# Mutating an antibody Fv against a LAMTOR4 homolog

An aspartate stands out on a loop of the target, the Ragulator complex protein LAMTOR4 homolog from Anthozoa. The site around it combines acidic and polar helix residues with hydrophobic side chains from the strands.

Target sequence: MAGSTYGLDKIAGVQGYLVVNPDGAVLASSGDLENDEKTAGVIVDMLQTASMIPLSGDSSHSLKRLSVHFGNFVLMATVTNQRIFIVKRPTTETE

Starting Fv: VH: EVQLVQSGAEVKKPGASVKVSCKASGYTISLYATYWVRQAPGQGLEWIGEINKFYGYINFNEKFKSRATLTVDTSTSTAYLELSSLRSEDTAVYYCARMGRPFYWGQGTLVTVSS VL: DIQMTQSPSSLSASVGDRVTITCKASQNVGGALAWFQQKPGKAPKGLIRSAKILLSGVPSRFSGSGSGTDFTLTISSLQPEDFATYYCQQSFDYPYTFGQGTKVEIK

Modelled complex:
Amino acid sequence: MAGSTYGLDKIAGVQGYLVVNPDGAVLASSGDLENDEKTAGVIVDMLQTASMIPLSGDSSHSLKRLSVHFGNFVLMATVTNQRIFIVKRPTTETE
Amino acid sequence: EVQLVQSGAEVKKPGASVKVSCKASGYTISLYATYWVRQAPGQGLEWIGEINKFYGYINFNEKFKSRATLTVDTSTSTAYLELSSLRSEDTAVYYCARMGRPFYWGQGTLVTVSS
Amino acid sequence: DIQMTQSPSSLSASVGDRVTITCKASQNVGGALAWFQQKPGKAPKGLIRSAKILLSGVPSRFSGSGSGTDFTLTISSLQPEDFATYYCQQSFDYPYTFGQGTKVEIK
Repeated sequence: MAGSTYGLDKIAGVQGYLVVNPDGAVLASSGDLENDEKTAGVIVDMLQTASMIPLSGDSSHSLKRLSVHFGNFVLMATVTNQRIFIVKRPTTETE
Repeated sequence: EVQLVQSGAEVKKPGASVKVSCKASGYTISLYATYWVRQAPGQGLEWIGEINKFYGYINFNEKFKSRATLTVDTSTSTAYLELSSLRSEDTAVYYCARMGRPFYWGQGTLVTVSS
Repeated sequence: DIQMTQSPSSLSASVGDRVTITCKASQNVGGALAWFQQKPGKAPKGLIRSAKILLSGVPSRFSGSGSGTDFTLTISSLQPEDFATYYCQQSFDYPYTFGQGTKVEIK
């Protein structure tokens, strides 16, 4: 239900999703990621750790996307509109 | 351990400004949103706004937007709420909080606005 | 703004009672709902996040349910330390808003 607000339930191949606010609260979830607070927390922590990557002087550029690749699936996190969208989908044959 | 320690109580006249501080320890303040919430005597909780240095945004309840300023000083690990053009109805306990997993709240700062 | 309406505004209960507090949102907030407990003179304390997730250190007698517009906080067996005011809060859309509170008193 909540995924229909963001169009996440219409993405082909989606096995599950999370919508998370920047503080780590799960705003919406579905499928394999239904109420998966642990995955949400780990992804949020990874995004925060990635902020420590030394960037040349221009702080206006922020992290937009993080992909975590497992054997048979990928977790793709996208940061937009002060929300974090995490989608679980199968690994493609071509990668 | 995570702690949020706020500045002491303030007594102000109508039309003045107040600046409440919120010192964070036990975490990196720039990685989390700091929320500001107030509670008038005998009343419920009212969200004022938030500042998130990590994602680079500030959001306000529109009620306060023209009078409130939120800042964070990363070198002192301190968040600030400044509220100007005070009125008697601004009398309240002001809280800072880090929301999420888990929730941490400051002890509150009583601001009294009276003539 | 999204209005959060709690029911009841107050209730009296005995130790051991099952207590249910409801929170209704004026529009769909998904699962973006938290519950807080507040005792007089103290800052609020988080109980539940994401509608259903019990925070660390919160007794298991507390539980949350619901999604969308209708949410419930349940205390399965009320204890003396549970007499407090309870607030729900939505974090789906700005401004974030709280319910008006539900005061739980000893009968």

All structures here are computed, and every effect on binding is judged from those models rather than measured. Numbering is sequential along each chain and follows no antibody scheme.

At the start, target Asp23 hydrogen-bonds to heavy Tyr35 and lies near the like-charged heavy Glu50. The heavy chain also reaches target Asp45, Gln48 and Gln82, while the light chain meets target Leu27, Glu37 and Arg83.

## Light A32W and light S50V

Light Ala32 in CDR-L1 rests against target Leu27, and light Ser50 in CDR-L2 hydrogen-bonds to target Glu37. In the double mutant, predicted binding is greatly diminished, so the starting design remains the running best.

No reliable pose emerges. Crowding by tryptophan and loss of the serine hydroxyl are both plausible causes.

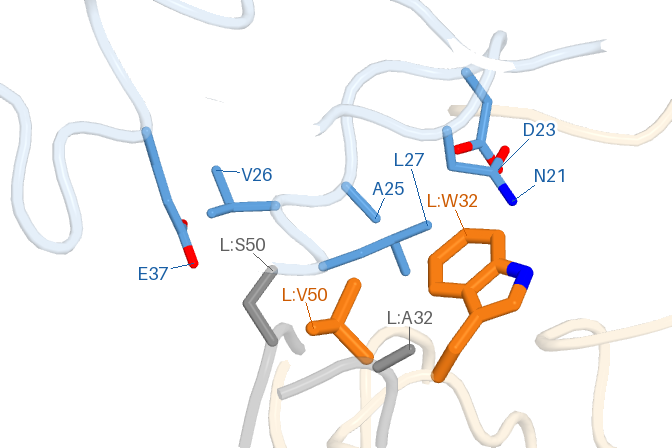
Light A32W and S50V, old side chains gray and new ones orange, are shown with target residues including Leu27 and Glu37 in blue. These views use one predicted model apiece and draw its polar contacts as dashes; the description keeps to bonds found in a majority of the models.

## Heavy M99R and heavy P102G

In CDR-H3, heavy Met99 only grazes target Asp23, and heavy Pro102 has no consistent contact. Given both mutations, the variant is expected to surpass the running best, and it takes over.

Heavy Arg99 forms a salt bridge with target Asp23, which also gains a hydrogen bond from the heavy Gly100 backbone and is no longer close to heavy Glu50. Light Arg49 loses its salt bridge to target Glu37. Better charge pairing at the aspartate probably helps, though the glycine may contribute by freeing the loop.

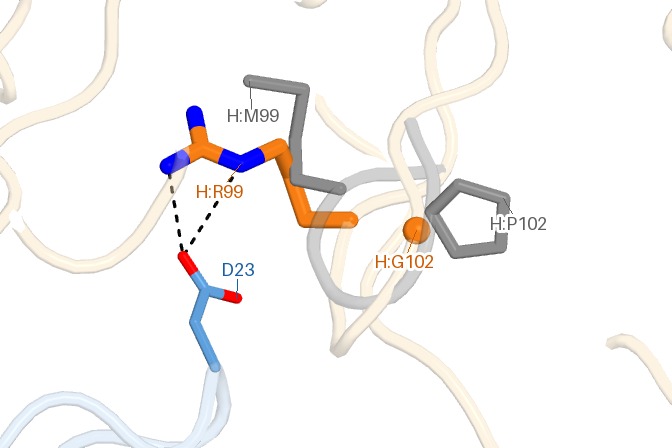
Heavy M99R and P102G appear with target Asp23, the old binder overlaid on the new pose.

## Light G31L and light Y94T

Light Gly31 in CDR-L1 shares a backbone hydrogen bond with target Val26, and light Tyr94 in CDR-L3 lies against target Gln82. With both mutations included, the binder is predicted to outbind the running best, and both carry forward.

Light Leu31 keeps the backbone bond and adds packing against target Val26 and Asn35, while light Thr94 makes no lasting contact. The added burial may outweigh the losses, which include the heavy Gly100 hydrogen bond, but neither mutation is tested alone.

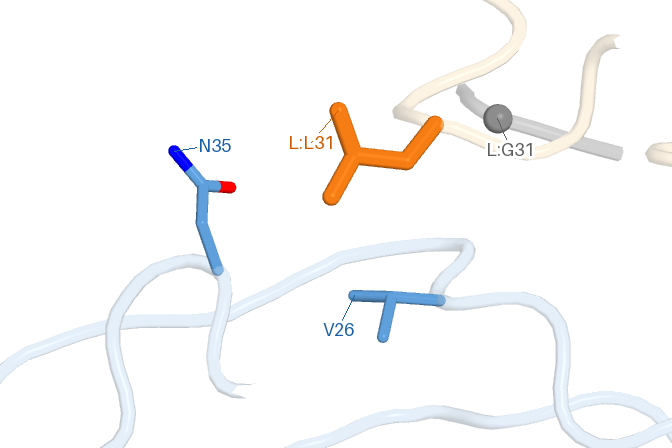
Light G31L is shown beside target Val26 and Asn35.

## Heavy Y32R and heavy R101F

Heavy Tyr32 in CDR-H1 leans on target Gln48, and heavy Arg101 in CDR-H3 forms a salt bridge with target Asp45. This mutant's modelled binding drops sharply, and the pair is discarded.

Heavy Arg32 takes over the salt bridge, and heavy Phe101 contacts target Gly24, Gly41 and Val44. Supplying the charge from another loop apparently does not replace the original arrangement, although either mutation could be responsible.

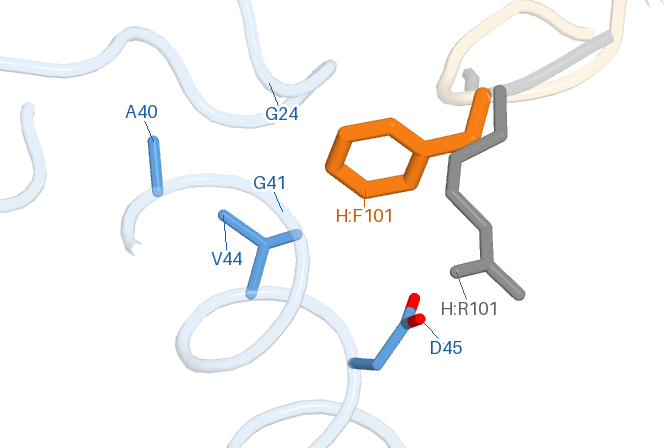
Heavy R101F is drawn with target Gly24, Gly41, Val44 and Asp45.

## Heavy Y32N and heavy G100K

Heavy Tyr32 contacts target Gln48, while heavy Gly100 in CDR-H3 just brushes target Asp23. Given these mutations, the variant is expected to fall short of the running best, which stands.

Heavy Lys100 pairs with target Asp45 and hydrogen-bonds to target Gln48, but heavy Asn32 disengages, and light Leu31 loses its backbone bond to target Val26. The extra salt bridge may be too little to repay those losses.

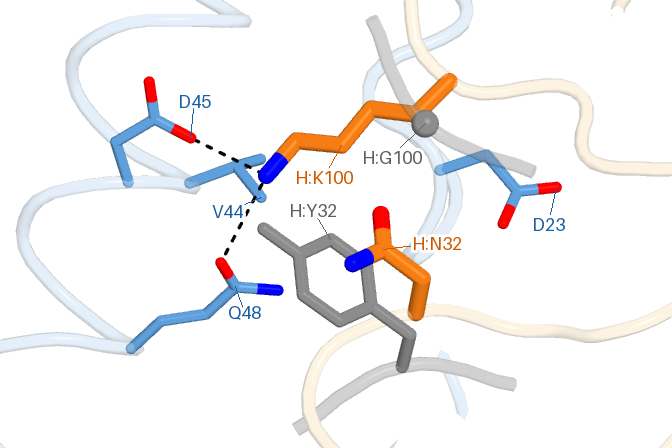
Heavy G100K and Y32N appear with target Asp23, Val44, Asp45 and Gln48.

## Heavy A33G and heavy G100H

Heavy Ala33 in CDR-H1 and heavy Gly100 both make only marginal contact with target Asp23. With these two mutations, the binder is predicted to track the running best closely, and neither is kept.

Heavy His100 meets target Val44 and hydrogen-bonds to target Asp45, while heavy Gly33 has no stable partner. The new contacts bring no evident gain, perhaps because burying polar groups also costs their bonds to water.

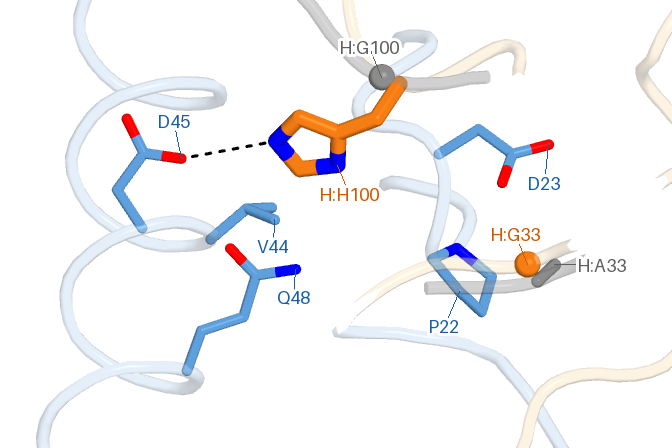
Heavy G100H and A33G are shown with target Asp23, Val44 and Asp45.

## Light F92Y

Light Phe92 in CDR-L3 sits against target Leu27, and its backbone hydrogen-bonds to target Arg83. In the tyrosine mutant, computed binding is preserved, and phenylalanine stays.

Both contacts survive, suggesting that the shared ring does the packing and the hydroxyl adds little.

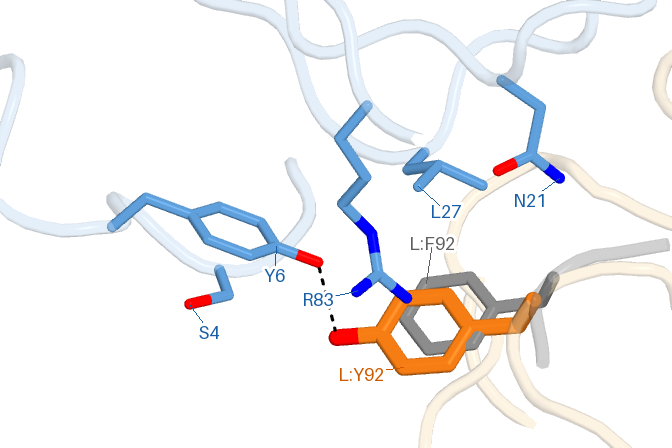
Light F92Y is drawn among target Tyr6, Asn21, Leu27 and Arg83.

## Light S50Y

In the running best, light Ser50 lightly touches target Gly24, Ala25 and Glu37. Given S50Y, the variant is expected to bind less well than the running best, so serine remains.

Light Tyr50 presses against all three and against target Val26, where light Leu31 loses its packing. The large ring may compete with a neighbor for the same surface.

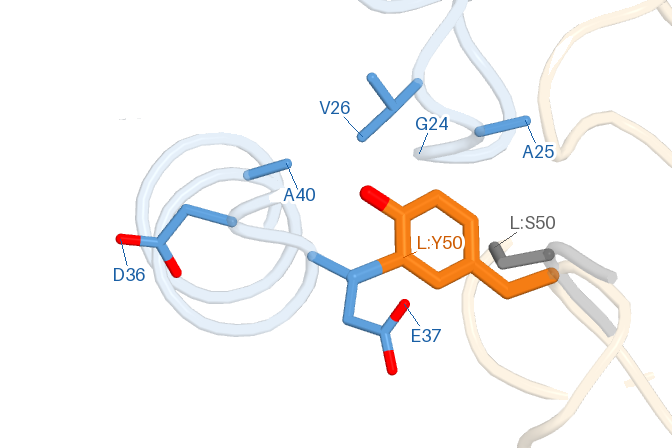
Light S50Y appears with target Gly24, Ala25, Val26 and Glu37.

## Heavy F54R and light L31G

Heavy Phe54 in CDR-H2 covers target Leu47, Gln48 and Ser51, while light Leu31 contacts target Val26 and Asn35. With both mutations in place, predicted binding stays about level with the running best, which is retained.

Heavy Arg54 hydrogen-bonds to target Gln48, and heavy Leu31 gains contact with target Ser51 and Met52. Light Gly31 keeps only its backbone bond. A gain on the helix could be cancelling a light-chain loss, or both mutations could be nearly neutral.

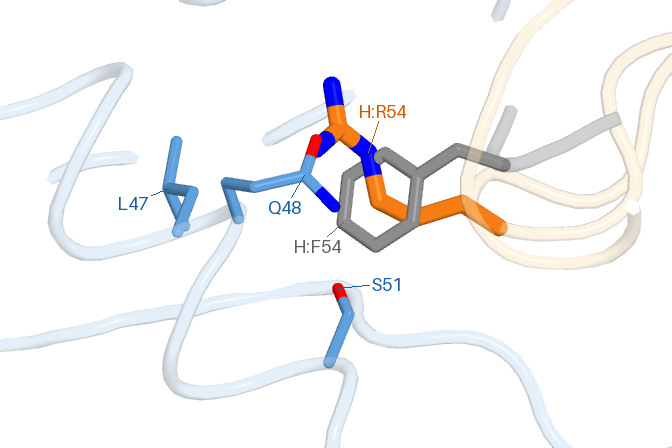
Heavy F54R is shown against target Leu47, Gln48 and Ser51.

## Light A32T and light F92W

Light Ala32 skims target Ala25, Val26 and Leu27, and light Phe92 engages target Leu27 and Arg83. The mutant's predicted binding is much diminished, and both mutations are dropped.

Light Thr32 adds no real contact. Light Trp92 reaches target Met1 but loses the bond to target Arg83, and light Leu31 lets go of target Val26. Extra bulk at either position may push these loops out of alignment.

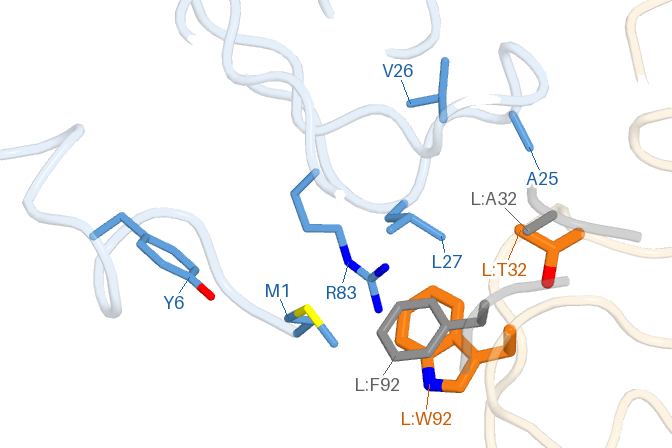
Light F92W and A32T are drawn with target Met1, Val26, Leu27 and Arg83.

## Light L31I

Light Leu31 bonds backbone to backbone with target Val26 and nestles against it and target Asn35. Given isoleucine here, the variant is expected to fall short of the running best, so leucine stays.

Light Ile31 contacts target Val26 and Leu27 without the backbone bond. Branching closer to the main chain may hinder a pairing that both glycine and leucine allow.

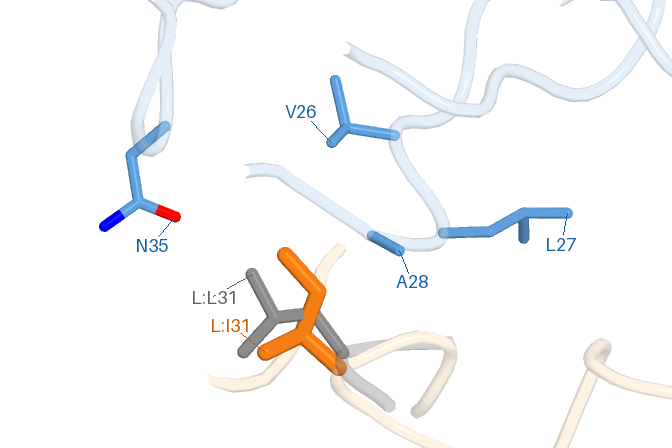
Light L31I appears with target Val26, Leu27 and Asn35, the old binder overlaid on the new pose.

## Heavy N59Q and light F92Q

Heavy Asn59 in CDR-H2 hydrogen-bonds to target Gln82, and light Phe92 holds target Leu27 and Arg83. With both glutamines included, the binder is predicted to underperform the running best by a wide margin, and neither is adopted.

The complex has no dependable pose, so contacts cannot explain the drop.

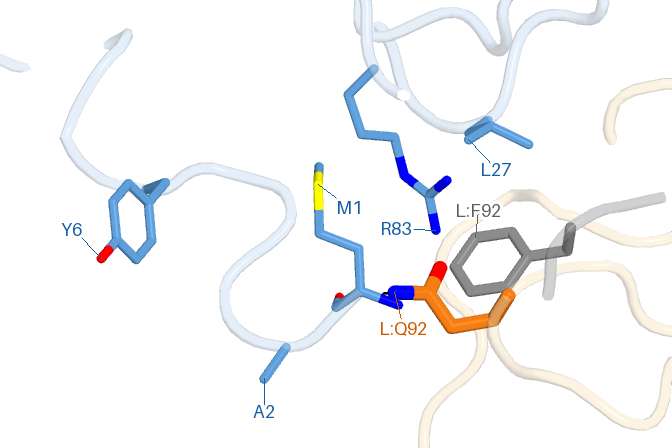
Light F92Q is shown with target Met1, Tyr6, Leu27 and Arg83.

## Light F92Q

Light Phe92, the ring against target Leu27, now changes alone. The mutant's modelled binding is diminished, and the running best stands.

Light Gln92 keeps the backbone bond to target Arg83 but loses the packing on target Leu27, and light Leu31 loses its backbone bond. A polar side chain seems poorly suited to this hydrophobic patch. The drop is smaller than for the preceding pair, suggesting that heavy N59Q adds harm there.

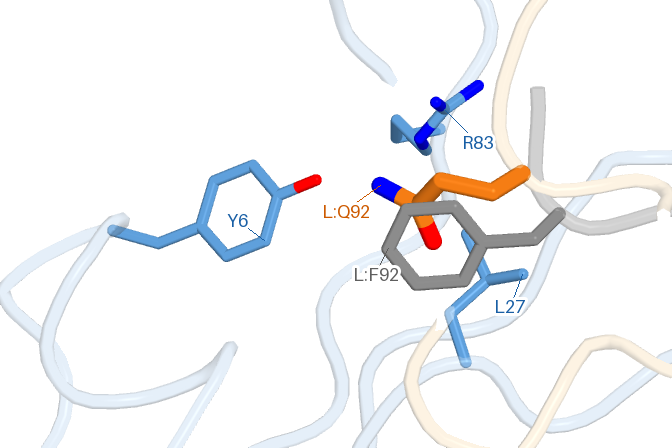
Light F92Q is drawn beside target Tyr6, Leu27 and Arg83.

## Heavy F54L

Heavy Phe54 spans target Leu47, Gln48 and Ser51 on the helix. Given F54L, the variant is expected to surpass the running best, and it carries forward.

Heavy Leu54 packs only against target Gln48, but heavy Leu31 gains packing on target Gln48 and Met52. Heavy Tyr57 loses contact with target Pro22. The smaller side chain may let CDR-H1 settle more closely onto the helix.

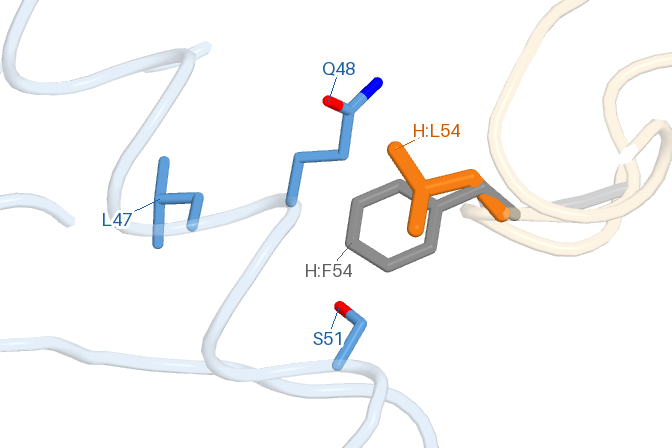
Heavy F54L appears with target Leu47, Gln48 and Ser51.

## Light K52S

Light Lys52 in CDR-L2 has no persistent contact with the target. With K52S included, the binder is predicted to track the running best closely, and lysine is retained.

Light Ser52 also stays clear of the target, which probably explains the neutral result, although light Ser50 gains packing on target Glu37.

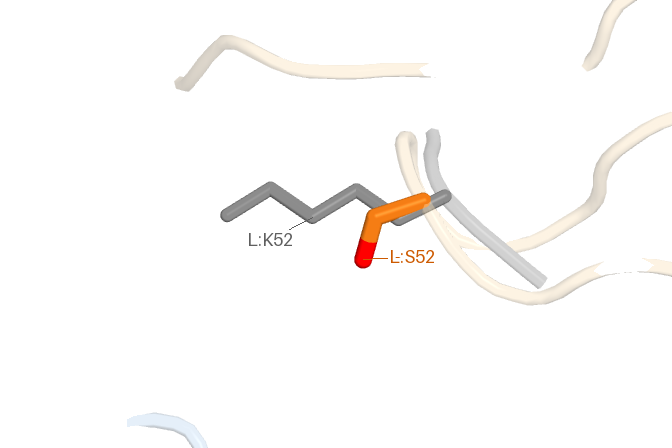
Light K52S is shown with no target residue near enough to draw.

## The final design

The best design carries heavy F54L, M99R and P102G with light G31L and Y94T. Its predicted binding is far better than that of the start, with moderate confidence in the modelled interface.

Final Fv: VH: EVQLVQSGAEVKKPGASVKVSCKASGYTISLYATYWVRQAPGQGLEWIGEINKLYGYINFNEKFKSRATLTVDTSTSTAYLELSSLRSEDTAVYYCARRGRGFYWGQGTLVTVSS VL: DIQMTQSPSSLSASVGDRVTITCKASQNVGLALAWFQQKPGKAPKGLIRSAKILLSGVPSRFSGSGSGTDFTLTISSLQPEDFATYYCQQSFDTPYTFGQGTKVEIK

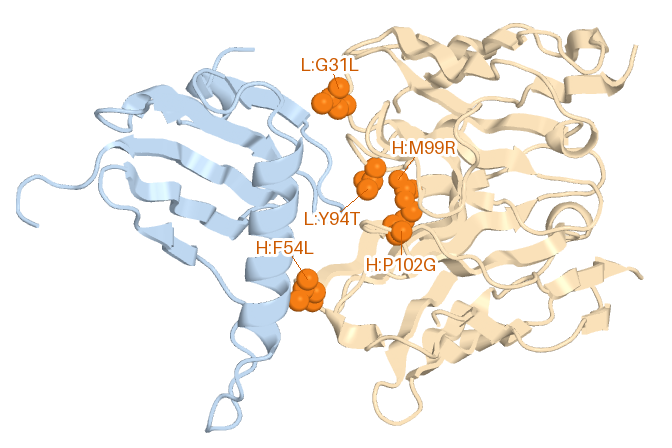
The whole final complex shows the target in pale blue and the binder in pale orange, with side chains that differ from the start as orange spheres.

## What this target wants

The predictions favor two CDR-H3 arginines facing the target's aspartates: heavy Arg99, supported by heavy Tyr35, at target Asp23, and heavy Arg101 at target Asp45. Both arginines are tested only in paired mutations. Along the helix, the models favor leucine over phenylalanine at heavy position 54, with heavy Leu31 covering target Gln48 and Met52. Heavy Tyr55 packs against target Pro22 and Val79, while heavy Tyr57 and Asn59 hold target Gln82.

On the light chain, the predictions favor leucine at position 31 with its backbone bonded to target Val26; every variant seen to lose that bond fares worse. Light position 92 suits phenylalanine or tyrosine against target Leu27, with the backbone bonded to target Arg83.

The models disfavor isoleucine at light position 31, tyrosine at light position 50 and glutamine at light position 92. Paired mutations also caution against enlarging light Ala32, placing tryptophan at light position 92, and replacing heavy Tyr32, Asn59 or Arg101. New contacts alone are a poor guide here, so each needs weighing against what its neighbors lose.